Designing a nanobody against an antirestriction protein

Target, the antirestriction protein from uncultured Hyphomonas sp.: METSIITKTRVQEAERLGFLPRQAGADYLRFESLVFHIMDKASPDYSGGYWDFCSLSNGGFFIAPASDDRFTMHWDLNYFEGEMSAEAAGIAVCLLVLGNLSFESANPQHMAEKFYALREFAADHAEASAIFGFID

Starting nanobody, numbered sequentially along the chain: QVQLQESGGGLVQPGGSLRLSCAASGSLSEYNVMGWYRQAPGKQREPVAISVSNGIPLYAEPVKGRFTISRDNAQNKVYLQMNSLKPEDTAVYYCWLFDLDTLKNSWGQGTQVTVSS

Predicted starting complex, target first:
């Protein structure tokens, strides 16, 4: 049972520049590149665009397309097919990338901590079933 | 497993230029993310430049404006053009590939770049 509510805060424009290096550490370029590539591969509805950056009160973070659109998501490795909001899609892709970086990166423990912090937030998300289905 | 082989490293004076090349053993596709990392003595391996098949490449802040990554899928190669080289660019440079279909990383063996008077 969760003992506290995890809140999200959208990062303001003036604070975006340092956000990813601070959150993802030495591998922030790889994190950012893989998130965009995986989103592009996973969704025929994705055509690029602006992404919101969000911090979480438990120390986690995610990024997501700044869109009110819903995205059809496919992932061949686990045969996932489903629809998600932009936020849920962003969370799902970030979890996949952070999980990968927890095995091979400059600081695997840091990536694992970020993975679990975001996973904790995702567990209570309205679209948790889709998010966890995508990354299964 | 894709095998990667770097070439083009060497000794160069400050302000000089080098072009690194990385040859891949398998066919490259839009689902292969490629880039360059470097590792200076006593430091962690760090990303330098990451190519995107249909977008603007990503560069680490210290190399922006001086380094350019490019990719030739027909020849299964990725390049790093390094201009205005500085002593702090001295490192072993590694080619890196990530396969979006398998989620697996591949690394080359590295090529030494030394910037010194």

All structures and binding effects described here are computed, not measured.

1. Problem: Does D99→R in CDR3 make the nanobody bind better? Solution: No, predicted binding is worse, and the starting design remains the incumbent. Neither side chain touches the target steadily, so the effect is probably indirect. The binder's L100 gains contact with target W75, but its D101 loses a salt bridge to target K41, and its F98 and L103 stop packing against target N100 and L96, respectively.

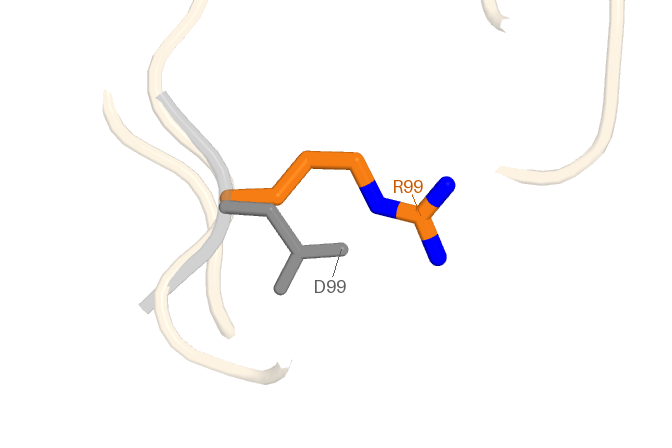
D99→R, with the old side chain gray and the new one orange; target residues, blue in close-ups, are too distant to appear here. Throughout, dashed lines are the polar contacts of just the one model drawn; the text goes by what most predictions agree on, which may be fewer bonds.

2. Problem: Is V33→L + L58→I + L100→Y tolerated without loss of affinity? Solution: No, predicted affinity falls sharply. In the incumbent, V33 rests against target H37, L58 against target E32 and S33, and L100 against target H37, I38 and K41. The candidate cannot be placed reliably on the target. Two larger side chains may crowd the target helix around H37, but no single mutation can be blamed.

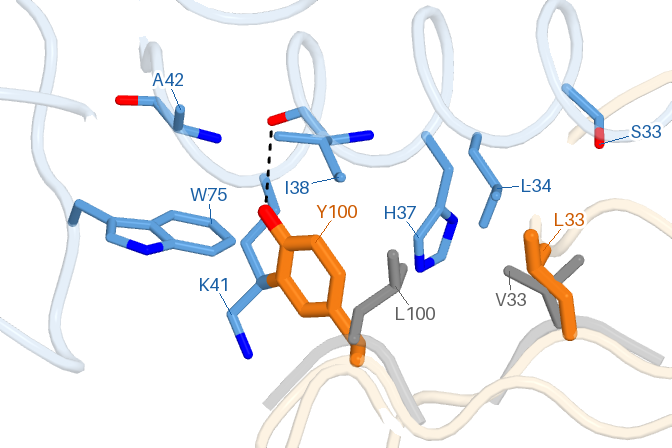
L100→Y + V33→L, with target S33, L34, H37, I38, K41, A42 and W75.

3. Problem: Does the V33→Y candidate bind more tightly than the incumbent? Solution: No, modelled binding is far weaker. This CDR1 mutation alone leaves no trustworthy bound arrangement. Valine fits against target H37, and a likely explanation is that the space is too shallow for a tyrosine ring.

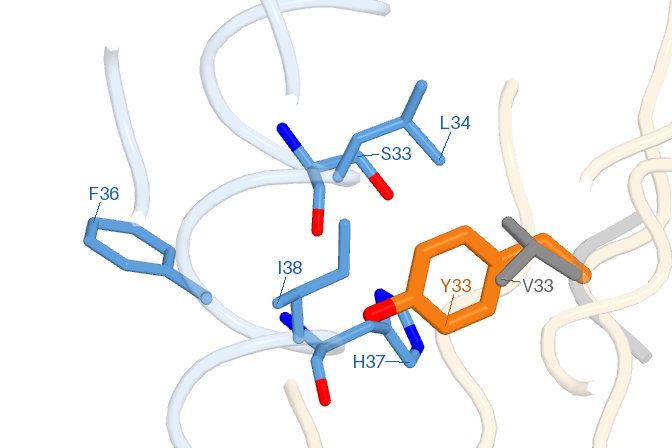
V33→Y laid onto the incumbent's pose, with target S33, L34, F36, H37 and I38.

4. Problem: Could Y31→F + F98→D + D101→S cost the binder some of its grip? Solution: Yes, the predicted grip loosens greatly. The incumbent's Y31 and D101 both engage target K41, while its F98 lies against target L34 and N100. The new contacts are too uncertain to read. Putting a charge beside a leucine and removing a salt bridge are both plausible costs.

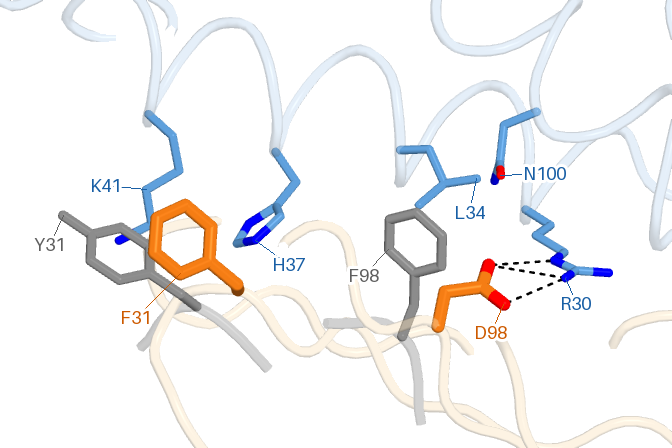
F98→D + Y31→F, with target R30, L34, H37, K41 and N100.

5. Problem: How would V52→L in CDR2 change engagement with the target? Solution: It greatly weakens computed engagement. Valine touches target H37, whereas leucine yields no dependable complex. Both are hydrophobic, so shape is the likelier cause: leucine branches farther from the backbone and may sit poorly against the helix.

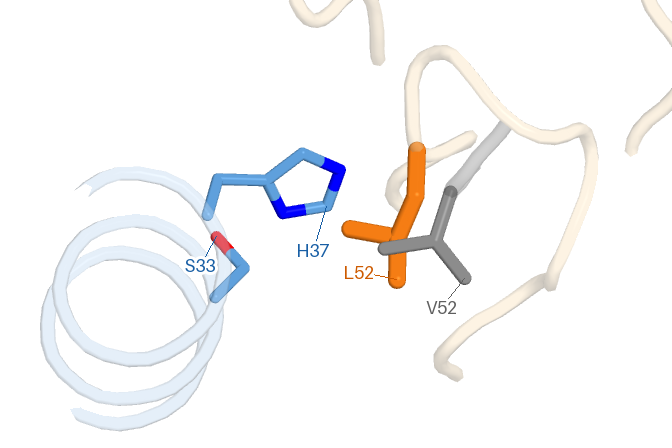
V52→L, with target S33 and H37.

6. Problem: Would dropping V33→L + L100→R from the panel mean missing a better binder? Solution: No, predicted binding declines steeply. Both original side chains meet target H37, and the candidate has no convincing placement. Arginine would bring positive charge near target K41, although extra bulk at binder position 33 could also account for the loss.

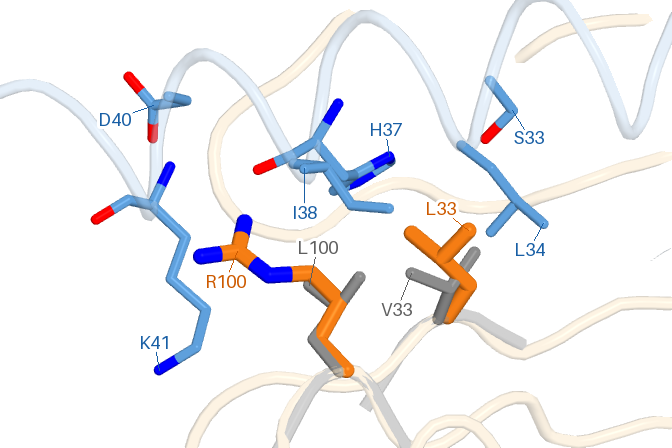
L100→R + V33→L laid onto the incumbent's pose, with target S33, L34, H37, I38, D40 and K41.

7. Problem: Does V33→L + F98→L + N105→S improve binding? Solution: No, the candidate is predicted to bind far worse. Its position on the target is unresolved. Besides enlarging binder V33 next to target H37, it removes the ring lying against target L34 and N100 and shortens the side chain that hydrogen-bonds to target R30. Any of these could matter.

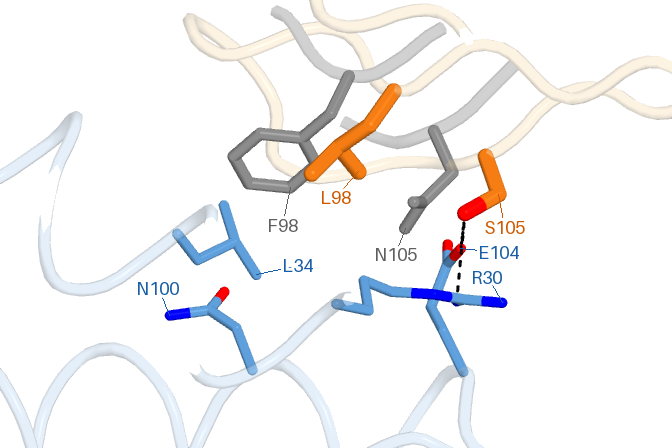
N105→S + F98→L, with target R30, L34, N100 and E104.

8. Problem: Can the binder take Y59→D + L100→F + L103→M without losing affinity? Solution: No, the computed loss is large. The contacts do not explain it: both CDR3 replacements keep their old partners, with binder F100 adding target L34 and binder M103 adding target I38. Binder position 59 only grazes target L29, before and after. Added contacts evidently do not guarantee a better prediction.

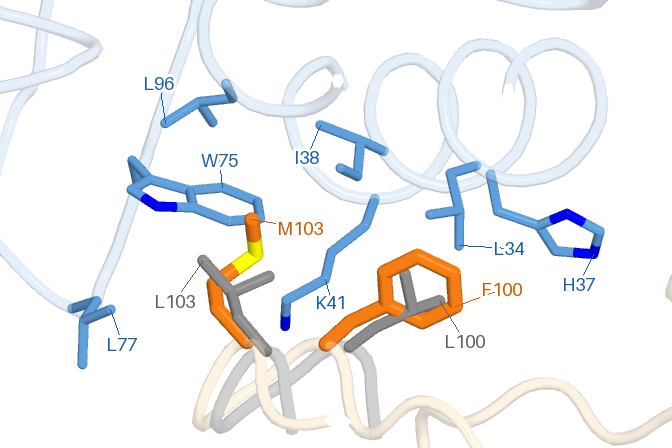
L103→M + L100→F, with target L34, H37, I38, K41, W75, L77 and L96.

9. Problem: Does the E30→D + Y31→D + L103→M candidate bind more tightly than the incumbent? Solution: Yes, predicted binding is tighter, and it becomes the incumbent. In CDR1, D31 forms a salt bridge with target K41 where tyrosine only packed, while position 30 still has no steady partner. The flexible binder M103 retains target W75, L77 and L96 and the backbone hydrogen bond to target N100, and also reaches target I38. Charge pairing and fuller hydrophobic packing may both help, but neither is tested alone.

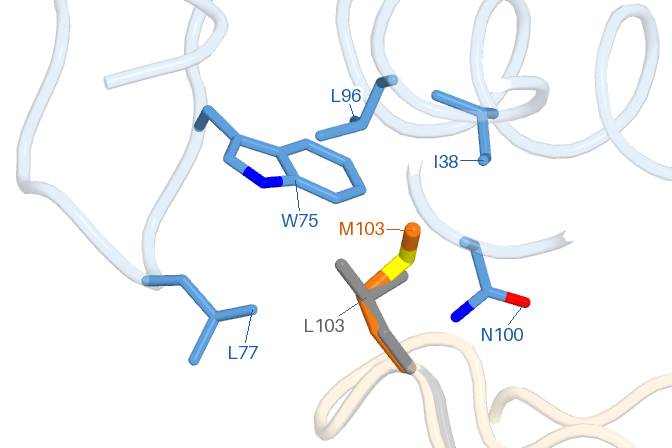
L103→M, with target I38, W75, L77, L96 and N100.

10. Problem: Could I50→F + Y59→R + L100→F loosen the binder's grip? Solution: Yes, the modelled grip is far looser. Binder F100 adds target L34 and I38, and binder D31 gains a hydrogen bond to target H37. However, the binder's position 50 loses target S33, its position 59 leaves target L29, its V33 and V52 lose target H37, and its L58 loses target E32. The new rings may prop neighboring side chains away from the helix.

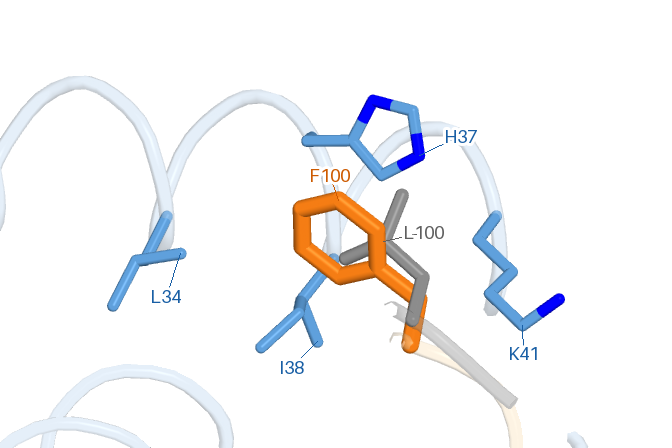
L100→F, with target L34, H37, I38 and K41.

11. Problem: What does Y59→L + N105→K do to engagement? Solution: Predicted engagement weakens greatly. The incumbent's N105 hydrogen-bonds to target R30 and N100 and touches target E104, while its Y59 only brushes target L29. No reliable complex emerges for the candidate. Lysine may repel target R30, though the loss of the tyrosine could also contribute.

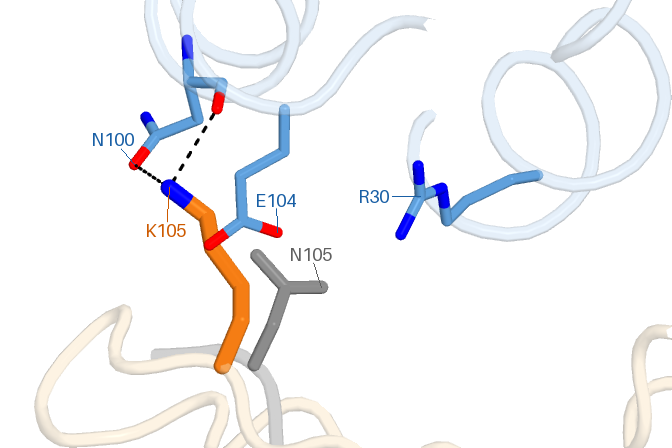
N105→K, with target R30, N100 and E104.

12. Problem: Would leaving out V52→I + K104→T mean missing a better binder? Solution: Yes, this candidate is predicted to bind better and becomes the incumbent. Binder I52 touches target H37 just as valine did, and binder position 104 has no steady contact either way, so the contacts leave the gain unexplained. Unlike leucine in candidate 5, isoleucine keeps valine's branch next to the backbone, which may be why it is accommodated.

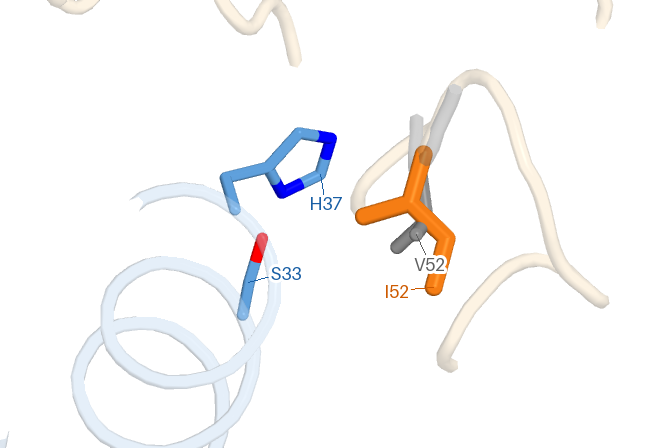
V52→I, with target S33 and H37.

13. Problem: Does D99→R make the present incumbent bind better? Solution: Yes, predicted binding improves, and the mutation is carried forward. Binder R99 has no steady partner, but the binder's D31 gains a hydrogen bond to target H37, and its I52 extends onto target S33 and F36. Binder D101 loses its salt bridge to target K41, and binder N105 stops packing against target E104. That salt bridge also disappears in candidate 1; perhaps the loss is affordable now because binder D31 pairs with the same lysine.

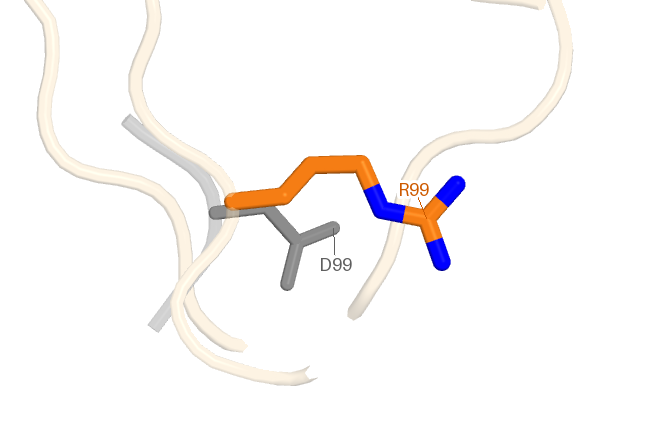
D99→R, with no target residue near enough to be drawn.

14. Problem: Is D31→A + M103→Q tolerated with affinity intact? Solution: No, expected affinity drops heavily. Binder A31 hydrogen-bonds to target H37 through the backbone but cannot pair with target K41. Binder Q103 keeps target L77 and the backbone hydrogen bond, yet no longer packs against target I38, L96 or N100. Among other shifts, binder S53 and L100 lose target H37, while binder N54 gains a hydrogen bond to target D40. The missing charge and a polar amide in a hydrophobic patch are both likely costs.

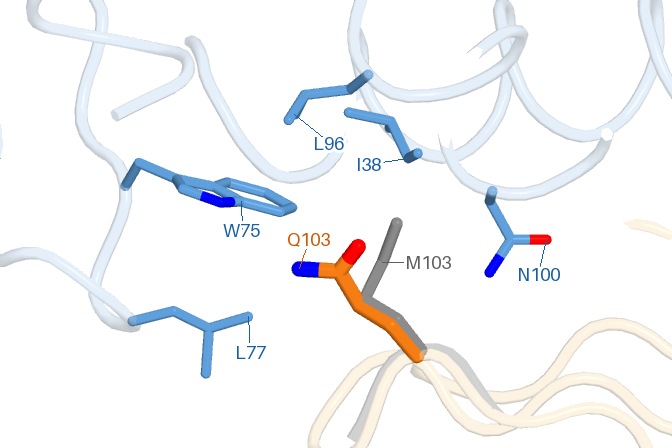
M103→Q, with target I38, W75, L77, L96 and N100.

15. Problem: Does the W96→E candidate bind more tightly than the incumbent? Solution: No, computed binding is far weaker. This CDR3 glutamate still lies against target R30 and even adds a salt bridge. Elsewhere, binder D31 loses its hydrogen bond to target H37 and its packing against target K41, and binder Y37 loses its hydrogen bond to target D27. The broad tryptophan ring probably supports the interface in a way that a charge pair cannot replace.

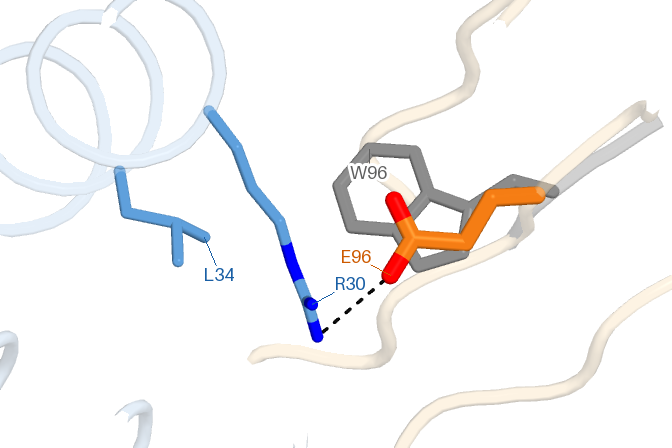
W96→E, with target R30 and L34.

The best design is candidate 13, which carries E30→D + Y31→D + V52→I + D99→R + L103→M + K104→T. It is predicted to bind far better than the starting nanobody, and its interface is modelled with confidence.

Final sequence: QVQLQESGGGLVQPGGSLRLSCAASGSLSDDNVMGWYRQAPGKQREPVAISISNGIPLYAEPVKGRFTISRDNAQNKVYLQMNSLKPEDTAVYYCWLFRLDTMTNSWGQGTQVTVSS

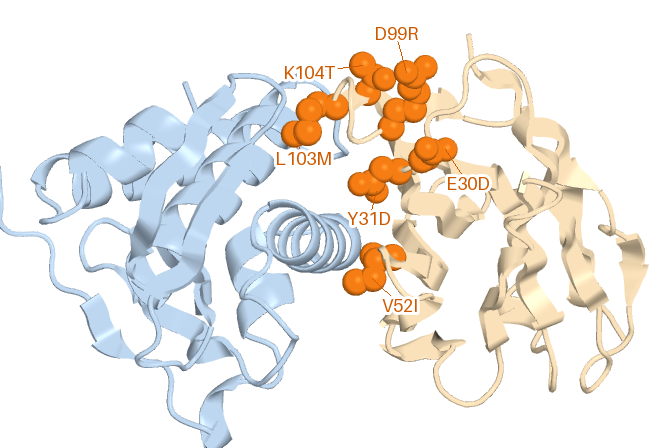
The final complex, with the target pale blue, the binder pale orange and side chains that differ from the start as orange spheres.

The predictions favor a binder that fits closely along the target helix from L29 to K41. Around target H37, they prefer compact side chains branched next to the backbone: valine at binder position 33 and isoleucine or valine at 52. Binder I50, L58, F98 and L100 continue this hydrophobic surface. At one end, binder Y37, W96 and N105 hold target R30 through packing and hydrogen bonds. At the other, the favored designs pair target K41 with aspartate at binder position 31. They also place methionine at binder position 103 against target I38, L77 and L96. Arginine at binder position 99 helps in the improved background but hurts in the starting one.

The predictions disfavor tyrosine at binder position 33, leucine at 52 and glutamate at 96, each tested alone. With less certainty, because the mutations come in groups, they also argue against leucine at 33, bulkier residues at 50 or 100, alanine at 31, glutamine at 103, and replacing the binder's Y59, F98 or N105. Overall, they favor preserving the fit along the helix over adding a contact at its expense.